Target, a putative pterin-4-alpha-carbinolamine dehydratase from Microlunatus: MTRLTAAEIATGLEDLPNWTLSDDQTSISTSFELADFVAALDLVNQIGHEAEQRNHHPDIDIRWNTVTLVLSTHSAGGLTHKDLELARQINELMGLEEE

Starting design, a 92-residue minibinder: NEQKRKNLDRIYLHTSGILQMIKNFKKVFKKYGKEEDEEIIEELEEFEKLLKKTMKQLKEDPENYDPKDFEKLKRRFRRLRRKYRRFRRRLQ

Predicted starting complex, target first:
């Protein structure tokens, strides 16, 4: 699994404006605010199914109605295409993908 | 009515995603935009207000939300996303 270059990260994030690159460029993160705790848990379950299918998993933080996701490839010490692919799938789940 | 409730929950989820995306579009236009982009920033601000109002209605009074209004929201989002992508290409 090959760590992405800064140029590859910049290109990949053009279509993921709701994902923020960390200062050290090793992770990307996003947050979604839902109606309540149950809605937040439902989103996490849907993300979990996507993560298991891809064998690639985000860090997930749930605070009341707010779900925060962090993607990184720890074995590569940074970001890989797996991170970008899962971020795109999560955006699709949220209705943000173009048809 | 289980189907209706599931559809309304999906609409809420998608509206929250769109709101987050519109906030990010606005941030980028404000940081890198020029005088010619001021109209788009105003469109983004107007749409942000509509999205917040929609989320409030879906939270407080979901049974009176008309799903046809969501189709209008999606069409407006797609148009603004296209303008955003065109803007990003100008920066490159």
């Amino acid at each position: 699994m090959t760590r992405l270059t800064a140029a590859e990260i910049a290109t990949g994030l053009e279509d993921l404006p709701n994902w923020t690159l960390s200062d050290d460029q090793t992770s990307i993160s996003t947050s979604f605010e839902l109606a309540d705790f149950v809605a937040a848990l439902d989103l996490v379950n849907q993300i979990g199914h996507e993560a298991e299918q891809r064998n690639h998993h985000p860090d997930i933080d749930i605070r009341w109605n707010t779900v925060t996701l962090v993607l990184s490839t720890h074995s590569a010490g940074g970001l890989t295409h797996k991170d970008l692919e899962l971020a795109r799938q999560i955006n699709e789940l949220m209705g943000l993908e173009e048809e | 009515n289980e189907q209706k409730r599931k559809n309304l929950d999906r609409i809420y989820l998608h509206t929250s995603g769109i709101l987050q995306m519109i906030k990010n579009f606005k941030k980028v236009f404000k940081k890198y935009g020029k005088e010619e982009d001021e109209e788009i920033i105003e469109e983004l601000e107007e749409f942000e207000k509509l999205l917040k109002k929609t989320m409030k209605q879906l939270k407080e009074d979901p049974e009176n939300y008309d799903p046809k209004d969501f189709e209008k929201l999606k069409r407006r989002f797609r148009r603004l996303r296209r303008k955003y992508r065109r803007f990003r290409r100008r920066l490159q």

The site on the target combines a strand (S31 to E33), neighboring loops (P17, N18, L34, A35), a helix end (L93, M94) and a tail running through L96 to acidic E97, E98 and E99. The binder meets it mainly with helices 1 and 3. All structures and binding effects here are computed, not measured.

## Variant 1: Y12I, R81I

Binder Y12 rests on target L34 and A35, while R81 hydrogen-bonds to the target's L96 backbone and lies against E98. With both swapped for isoleucine, affinity will probably decrease. No reliable pose emerges. Isoleucine offers neither a ring nor a hydrogen-bonding side chain, so either swap could be responsible.

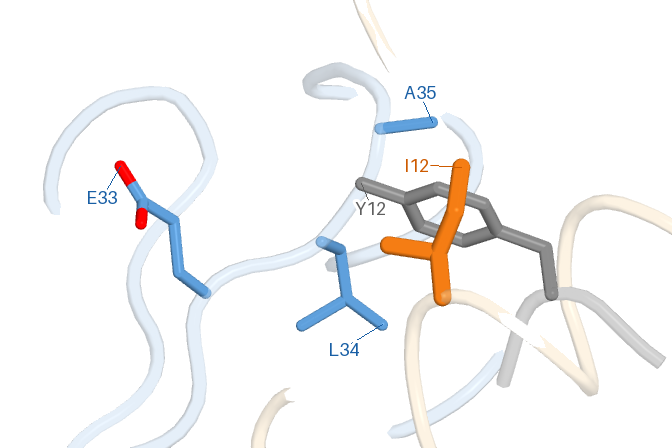
Y12I near target E33, L34 and A35, with the old side chain gray, the new one orange and target residues blue. Here and below, any dashes link polar atoms that lie close in one sampled model; only those that persist from model to model count as bonds in the text.

## Variant 2: L13F, F77V, R81K, Y84F

Binder L13 touches target L34 and M94, F77 and R81 meet L96, and Y84 sits on P17. On this prediction, the four swaps would weaken binding. The pose is too uncertain to single out a cause, so the starting design remains the current lead.

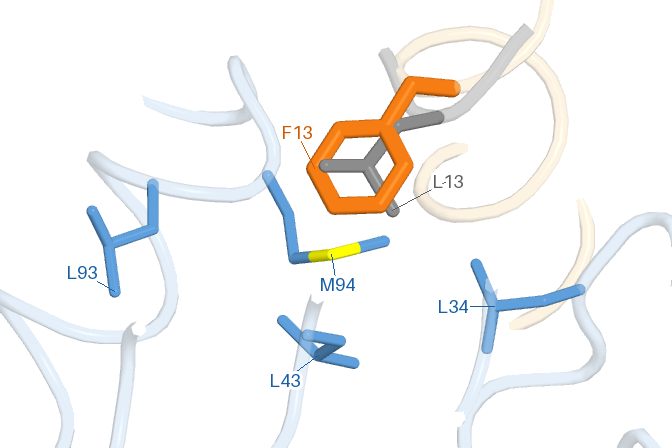
L13F beside target L34, L43, L93 and M94.

## Variant 3: R85K

On helix 3, R85 forms salt bridges with target D15 and E98. Were the binder to take lysine here, predicted binding would improve. K85 keeps only the E98 bridge. Its positive charge still suits the acidic tail, but the contacts don't explain the gain. This becomes the current lead.

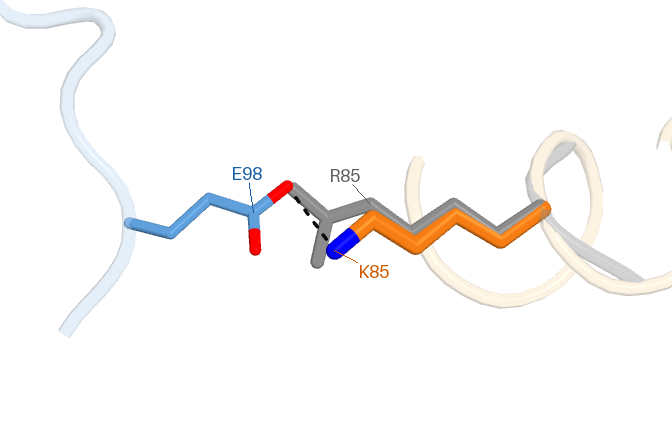
R85K and target E98, with the old binder laid onto the new pose.

## Variant 4: L13V, Q20Y, R81Y, Y84H

In the current lead, these binder positions touch target M94, F32, L96 and E98, and P17, respectively. The predicted call on the four swaps: far worse. The model cannot place the binder with confidence, and with both contact helices altered, the blame is hard to assign.

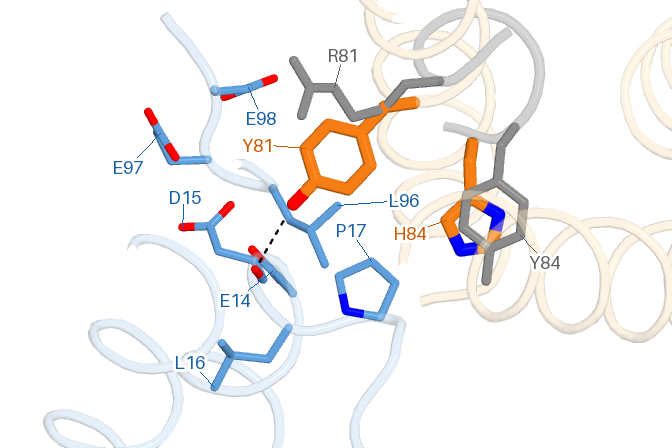
R81Y and Y84H near target E14, P17, L96 and E98.

## Variant 5: K23R

Binder K23 pairs with E33 on the target's strand. With arginine in its place, affinity will probably increase. R23 makes the same salt bridge, and its longer reach and broader charged group may engage the carboxylate more easily. The swap joins the current lead.

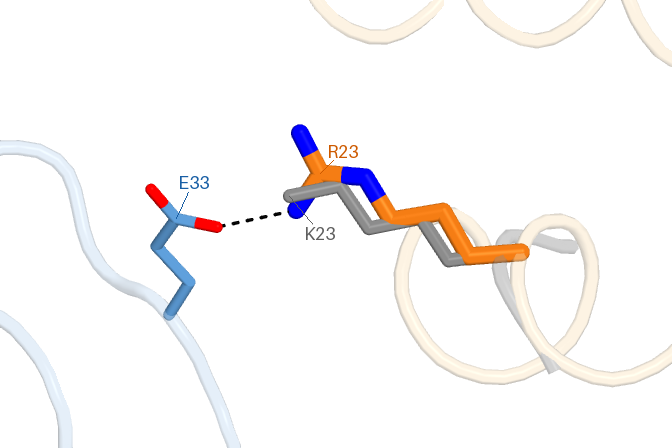
K23R facing target E33.

## Variant 6: N7L, N24G

Binder N7 has no lasting target contact, while N24 hydrogen-bonds to the backbone of target P17. The two swaps are predicted to strengthen binding.

L7 also stays clear, and G24 only grazes target P17 and N18. Other contacts shift: binder Y12 gains target L34, S16 bonds to the E33 backbone and Q20 meets S31, while Y12 and Q20 each lose a hydrogen bond and L13 leaves target L93. Removing a side chain may let helix 1 settle differently, though leucine could also favor the helix itself. Both swaps carry forward.

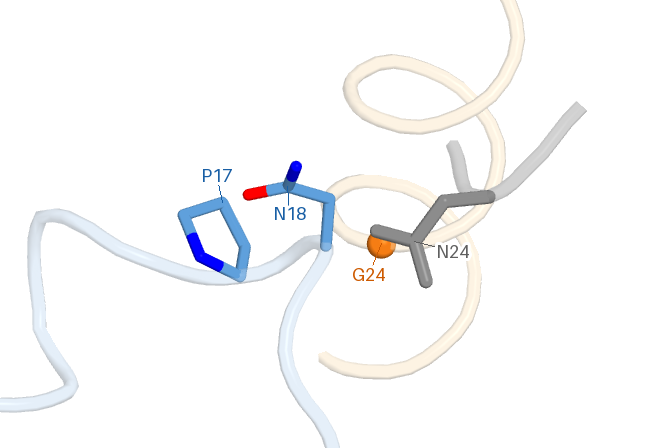
N24G beside target P17 and N18.

## Variant 7: K6L, L13Q, S16N, Q20N

Binder K6 has no regular partner, L13 touches target M94, S16 bonds to the E33 backbone, and Q20 lies on S31 and F32. Were the binder to take all four swaps, modelled binding would hardly change. Q13 reaches target L34 as well, N16 keeps the backbone bond, and N20 bonds to N18, T30 and S31. The added polar contacts may only repay the cost of shedding water. The current lead stands.

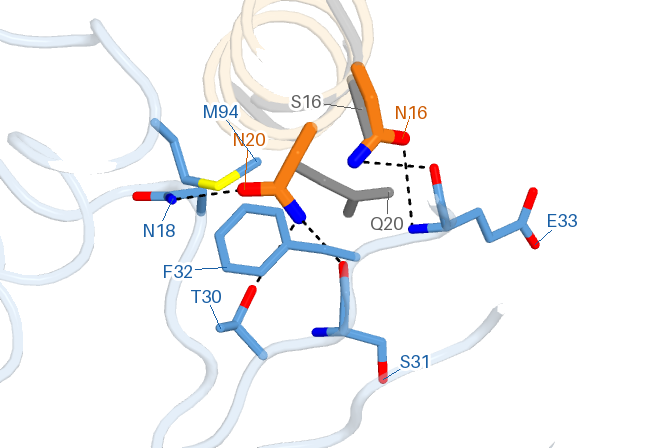
Q20N and S16N among target N18, T30, S31, F32, E33 and M94.

## Variant 8: L13M, S16A, F25I, V28I

Binder L13 contacts target M94, S16 the E33 backbone and F25 P17, while V28 makes no consistent contact. The computed call: better.

M13 stays on target M94, A16 gives up the hydrogen bond, and both I25 and I28 rest on P17. Salt bridges also show up from binder R23 to target E33 and from R78 to E99. Wider nonpolar cover of the proline ring may help, but no swap is tested alone. All four enter the current lead.

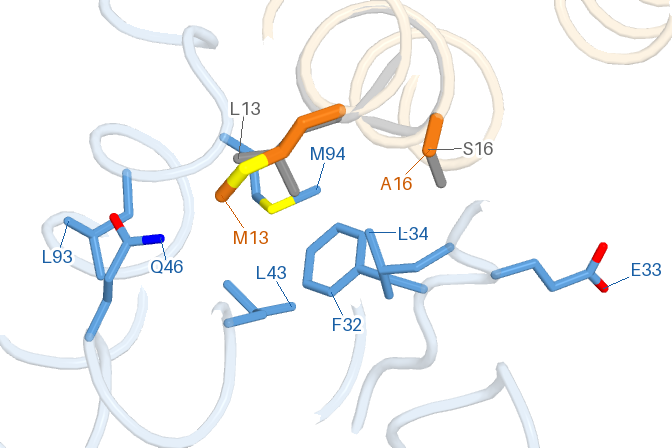
L13M and S16A near target F32, E33, L34 and M94.

## Variant 9: G17T

Binder G17 sits just against target F32, M94 and L96. With threonine here, affinity will probably fall sharply. T17 presses on all three, but the binder's R23 and R78 salt bridges vanish, as does the contact between its K59 and target A35. A branched side chain in this tight spot likely wedges the binder out of position.

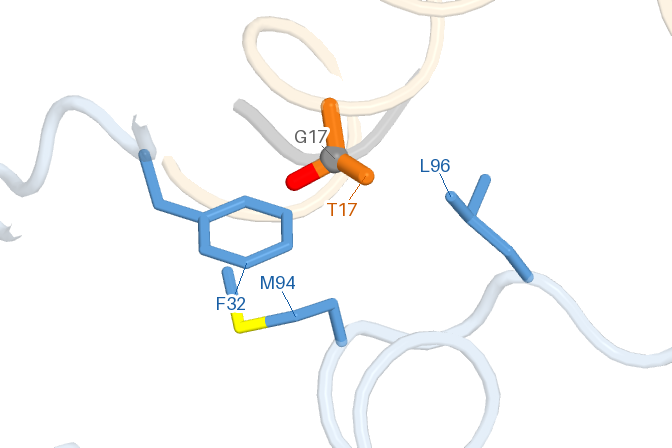
G17T against target F32, M94 and L96.

## Variant 10: Q20N

Binder Q20 lies across target S31 and F32. On this prediction, shortening it to asparagine would make little difference to binding. As in variant 7, N20 hydrogen-bonds to target N18, T30 and the S31 backbone. Either amide seems to suit this polar edge, and the current lead keeps Q20.

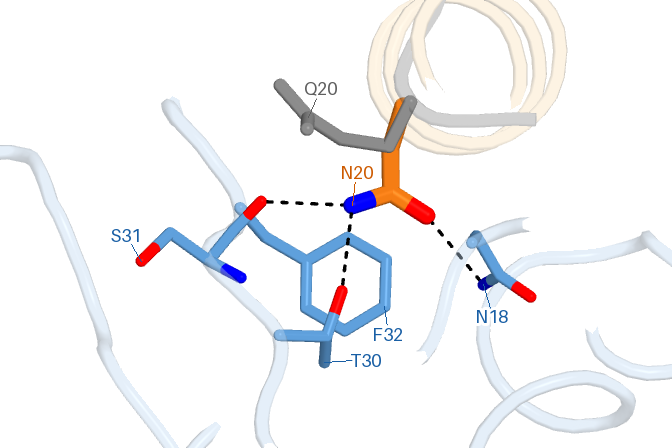
Q20N beside target N18, T30, S31 and F32.

## Variant 11: Q92R

The binder's last residue, Q92, hydrogen-bonds to target E14. Were it arginine, predicted binding would be much the same. R92 forms a salt bridge with E14, which may be worth little at a mobile, water-exposed chain end. Q92 stays.

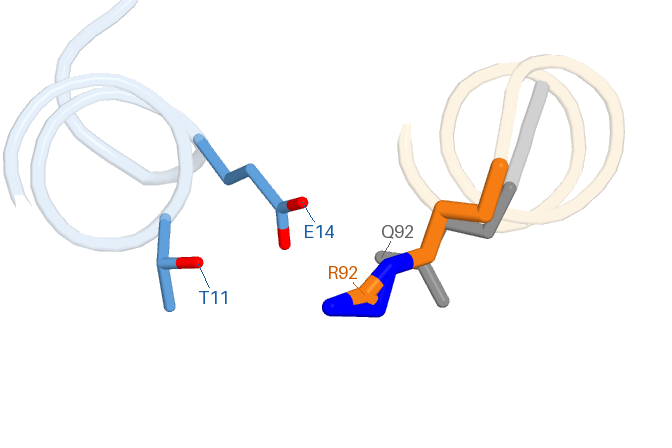
Q92R near target T11 and E14.

## Variant 12: Y12F

Binder Y12 covers target L34 and A35. The model's call on phenylalanine: no real difference. F12 keeps both contacts, suggesting that the hydroxyl is dispensable, although the binder's R23 bridge drops out. The current lead keeps its tyrosine.

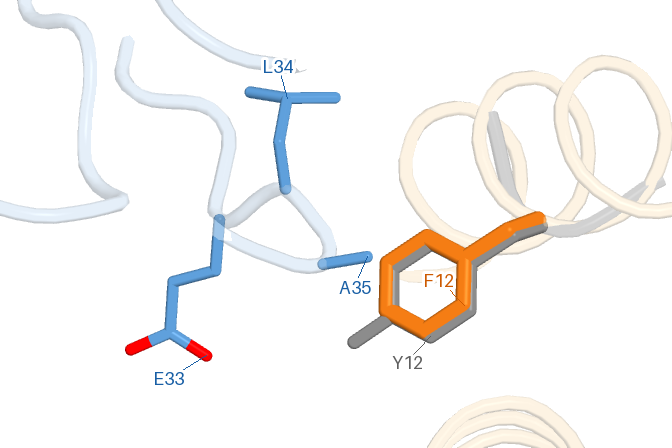
Y12F beside target E33, L34 and A35.

## Variant 13: R81N, Y84I

Binder R81 bonds to the target's L96 backbone and forms a salt bridge with E98, while Y84 bonds to the E14 backbone and rests on P17. After these swaps, affinity will probably decrease steeply. Neither replacement holds a target contact, and binder F77, R78 and R23 lose their partners too. The shorter side chains likely cannot span the gap, loosening helix 3.

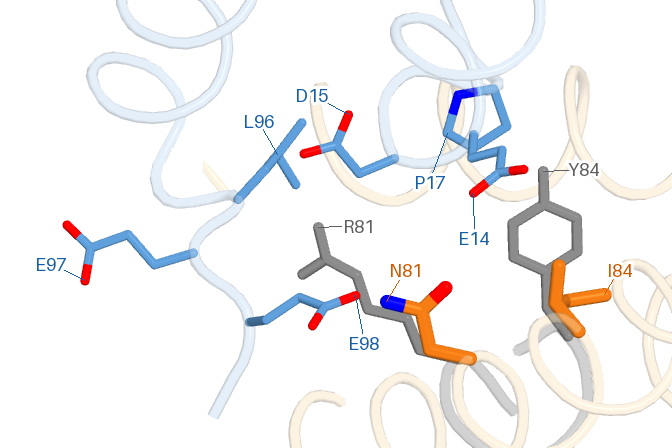
R81N and Y84I near target E14, P17, L96 and E98.

## Variant 14: R10L, M13W, A16Q, R88I

Binder R10 has no stable contact, M13 touches target M94, A16 brushes F32 and E33, and R88 lies on E14. Together, the swaps are predicted to leave binding about level.

W13 spreads across target L34, D42, L43, Q46 and M94 and bonds to the L93 backbone. Q16 meets F32, E33 and M94, and I88 stays on E14. The binder loses its Q20 contact with target S31 and its R23 bridge, so gains and losses may cancel. None of the swaps is kept.

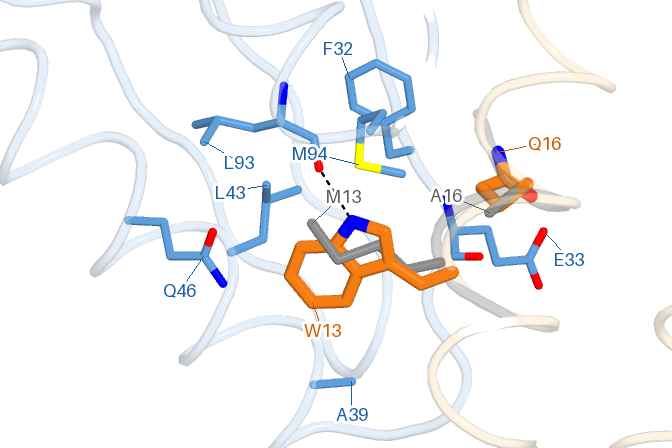
M13W and A16Q among target F32, E33, L43, Q46, L93 and M94.

## Variant 15: A16L

Binder A16 makes only glancing contact with target F32 and E33. Were it leucine, the result would be a large predicted loss of binding. L16 leans on target L34 and M94, while binder Q20 and R81 rearrange their contacts. Glutamine was tolerated here alongside other swaps, so the trouble may be leucine's branched, nonpolar shape more than size alone.

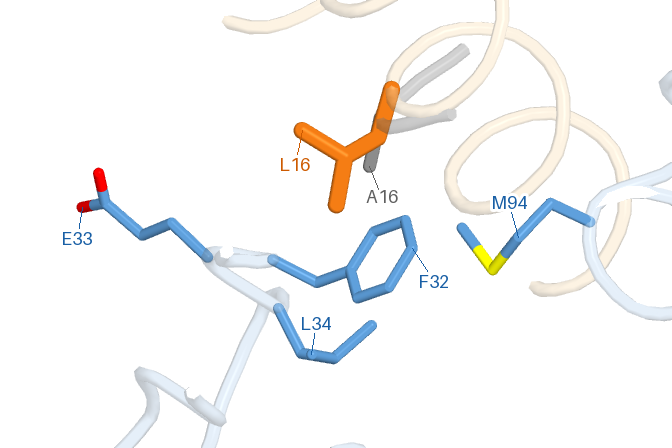
A16L near target F32, E33, L34 and M94.

## Variant 16: H14F

Binder H14 lies against target G95. The predicted call on phenylalanine: no difference. F14 also reaches target M94, but either flat ring seems adequate at this helix end. The current lead is unchanged.

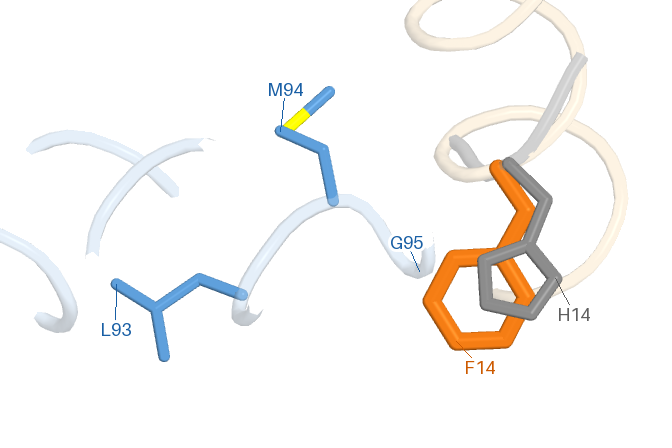
H14F beside target L93, M94 and G95.

## Variant 17: A16S, G24K

Binder A16 skims target F32 and E33, and G24 skims P17. With these two swaps, affinity will probably drop a long way.

S16 regains its bond to the target's E33 backbone, and K24 contacts P17 and N18 and bonds to T20. Binder I25, however, leaves target P17, and the R23 bridge breaks. Earlier leads carried S16, so crowding by lysine is the likelier cause, though it is not tested alone.

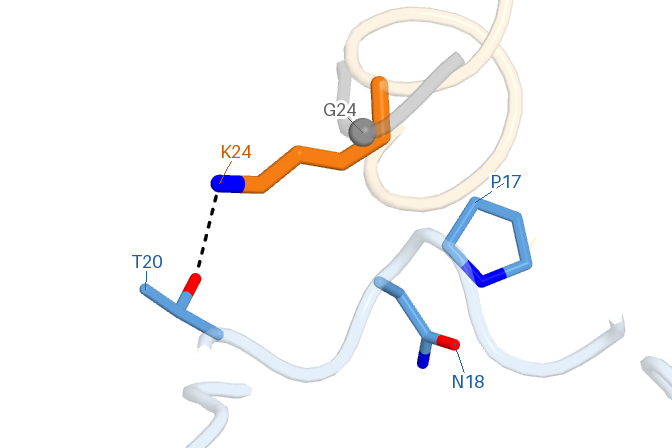
G24K against target P17, N18 and T20.

## The final design

The best design is variant 8, which carries N7L, L13M, S16A, K23R, N24G, F25I, V28I and R85K. It is predicted to bind far better than the start, with a confidently modelled interface.

Final sequence: NEQKRKLLDRIYMHTAGILQMIRGIKKIFKKYGKEEDEEIIEELEEFEKLLKKTMKQLKEDPENYDPKDFEKLKRRFRRLRRKYKRFRRRLQ

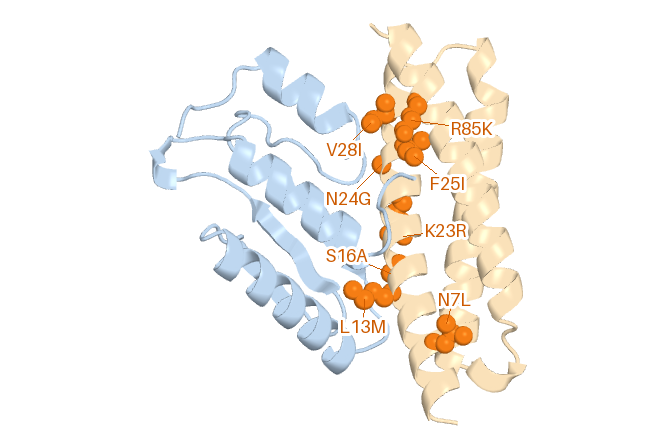
The final complex, with the target pale blue, the binder pale orange and side chains that differ from the start as orange spheres.

## What this target wants

The predictions favor nonpolar cover for the target's hydrophobic spots: an aromatic ring at binder position 12 over L34 and A35, M13 on M94, F77 on L96, and M21, I25 and I28 around P17. They also favor positive charge facing its acids, with binder R23 at E33, R81 and K85 at E98, and R78 at E99. Binder R81 and Y84 look worth keeping, since every variant replacing either is predicted to bind worse, though neither was changed alone.

Where helix 1 runs closest to the target, the predictions favor leaving room: glycine at binder positions 17 and 24, and alanine at 16. Avoid threonine at 17, leucine at 16 and probably lysine at 24. Binder positions 13, 14, 20 and 92 accept some alternatives, but extra contacts there bring no predicted gain.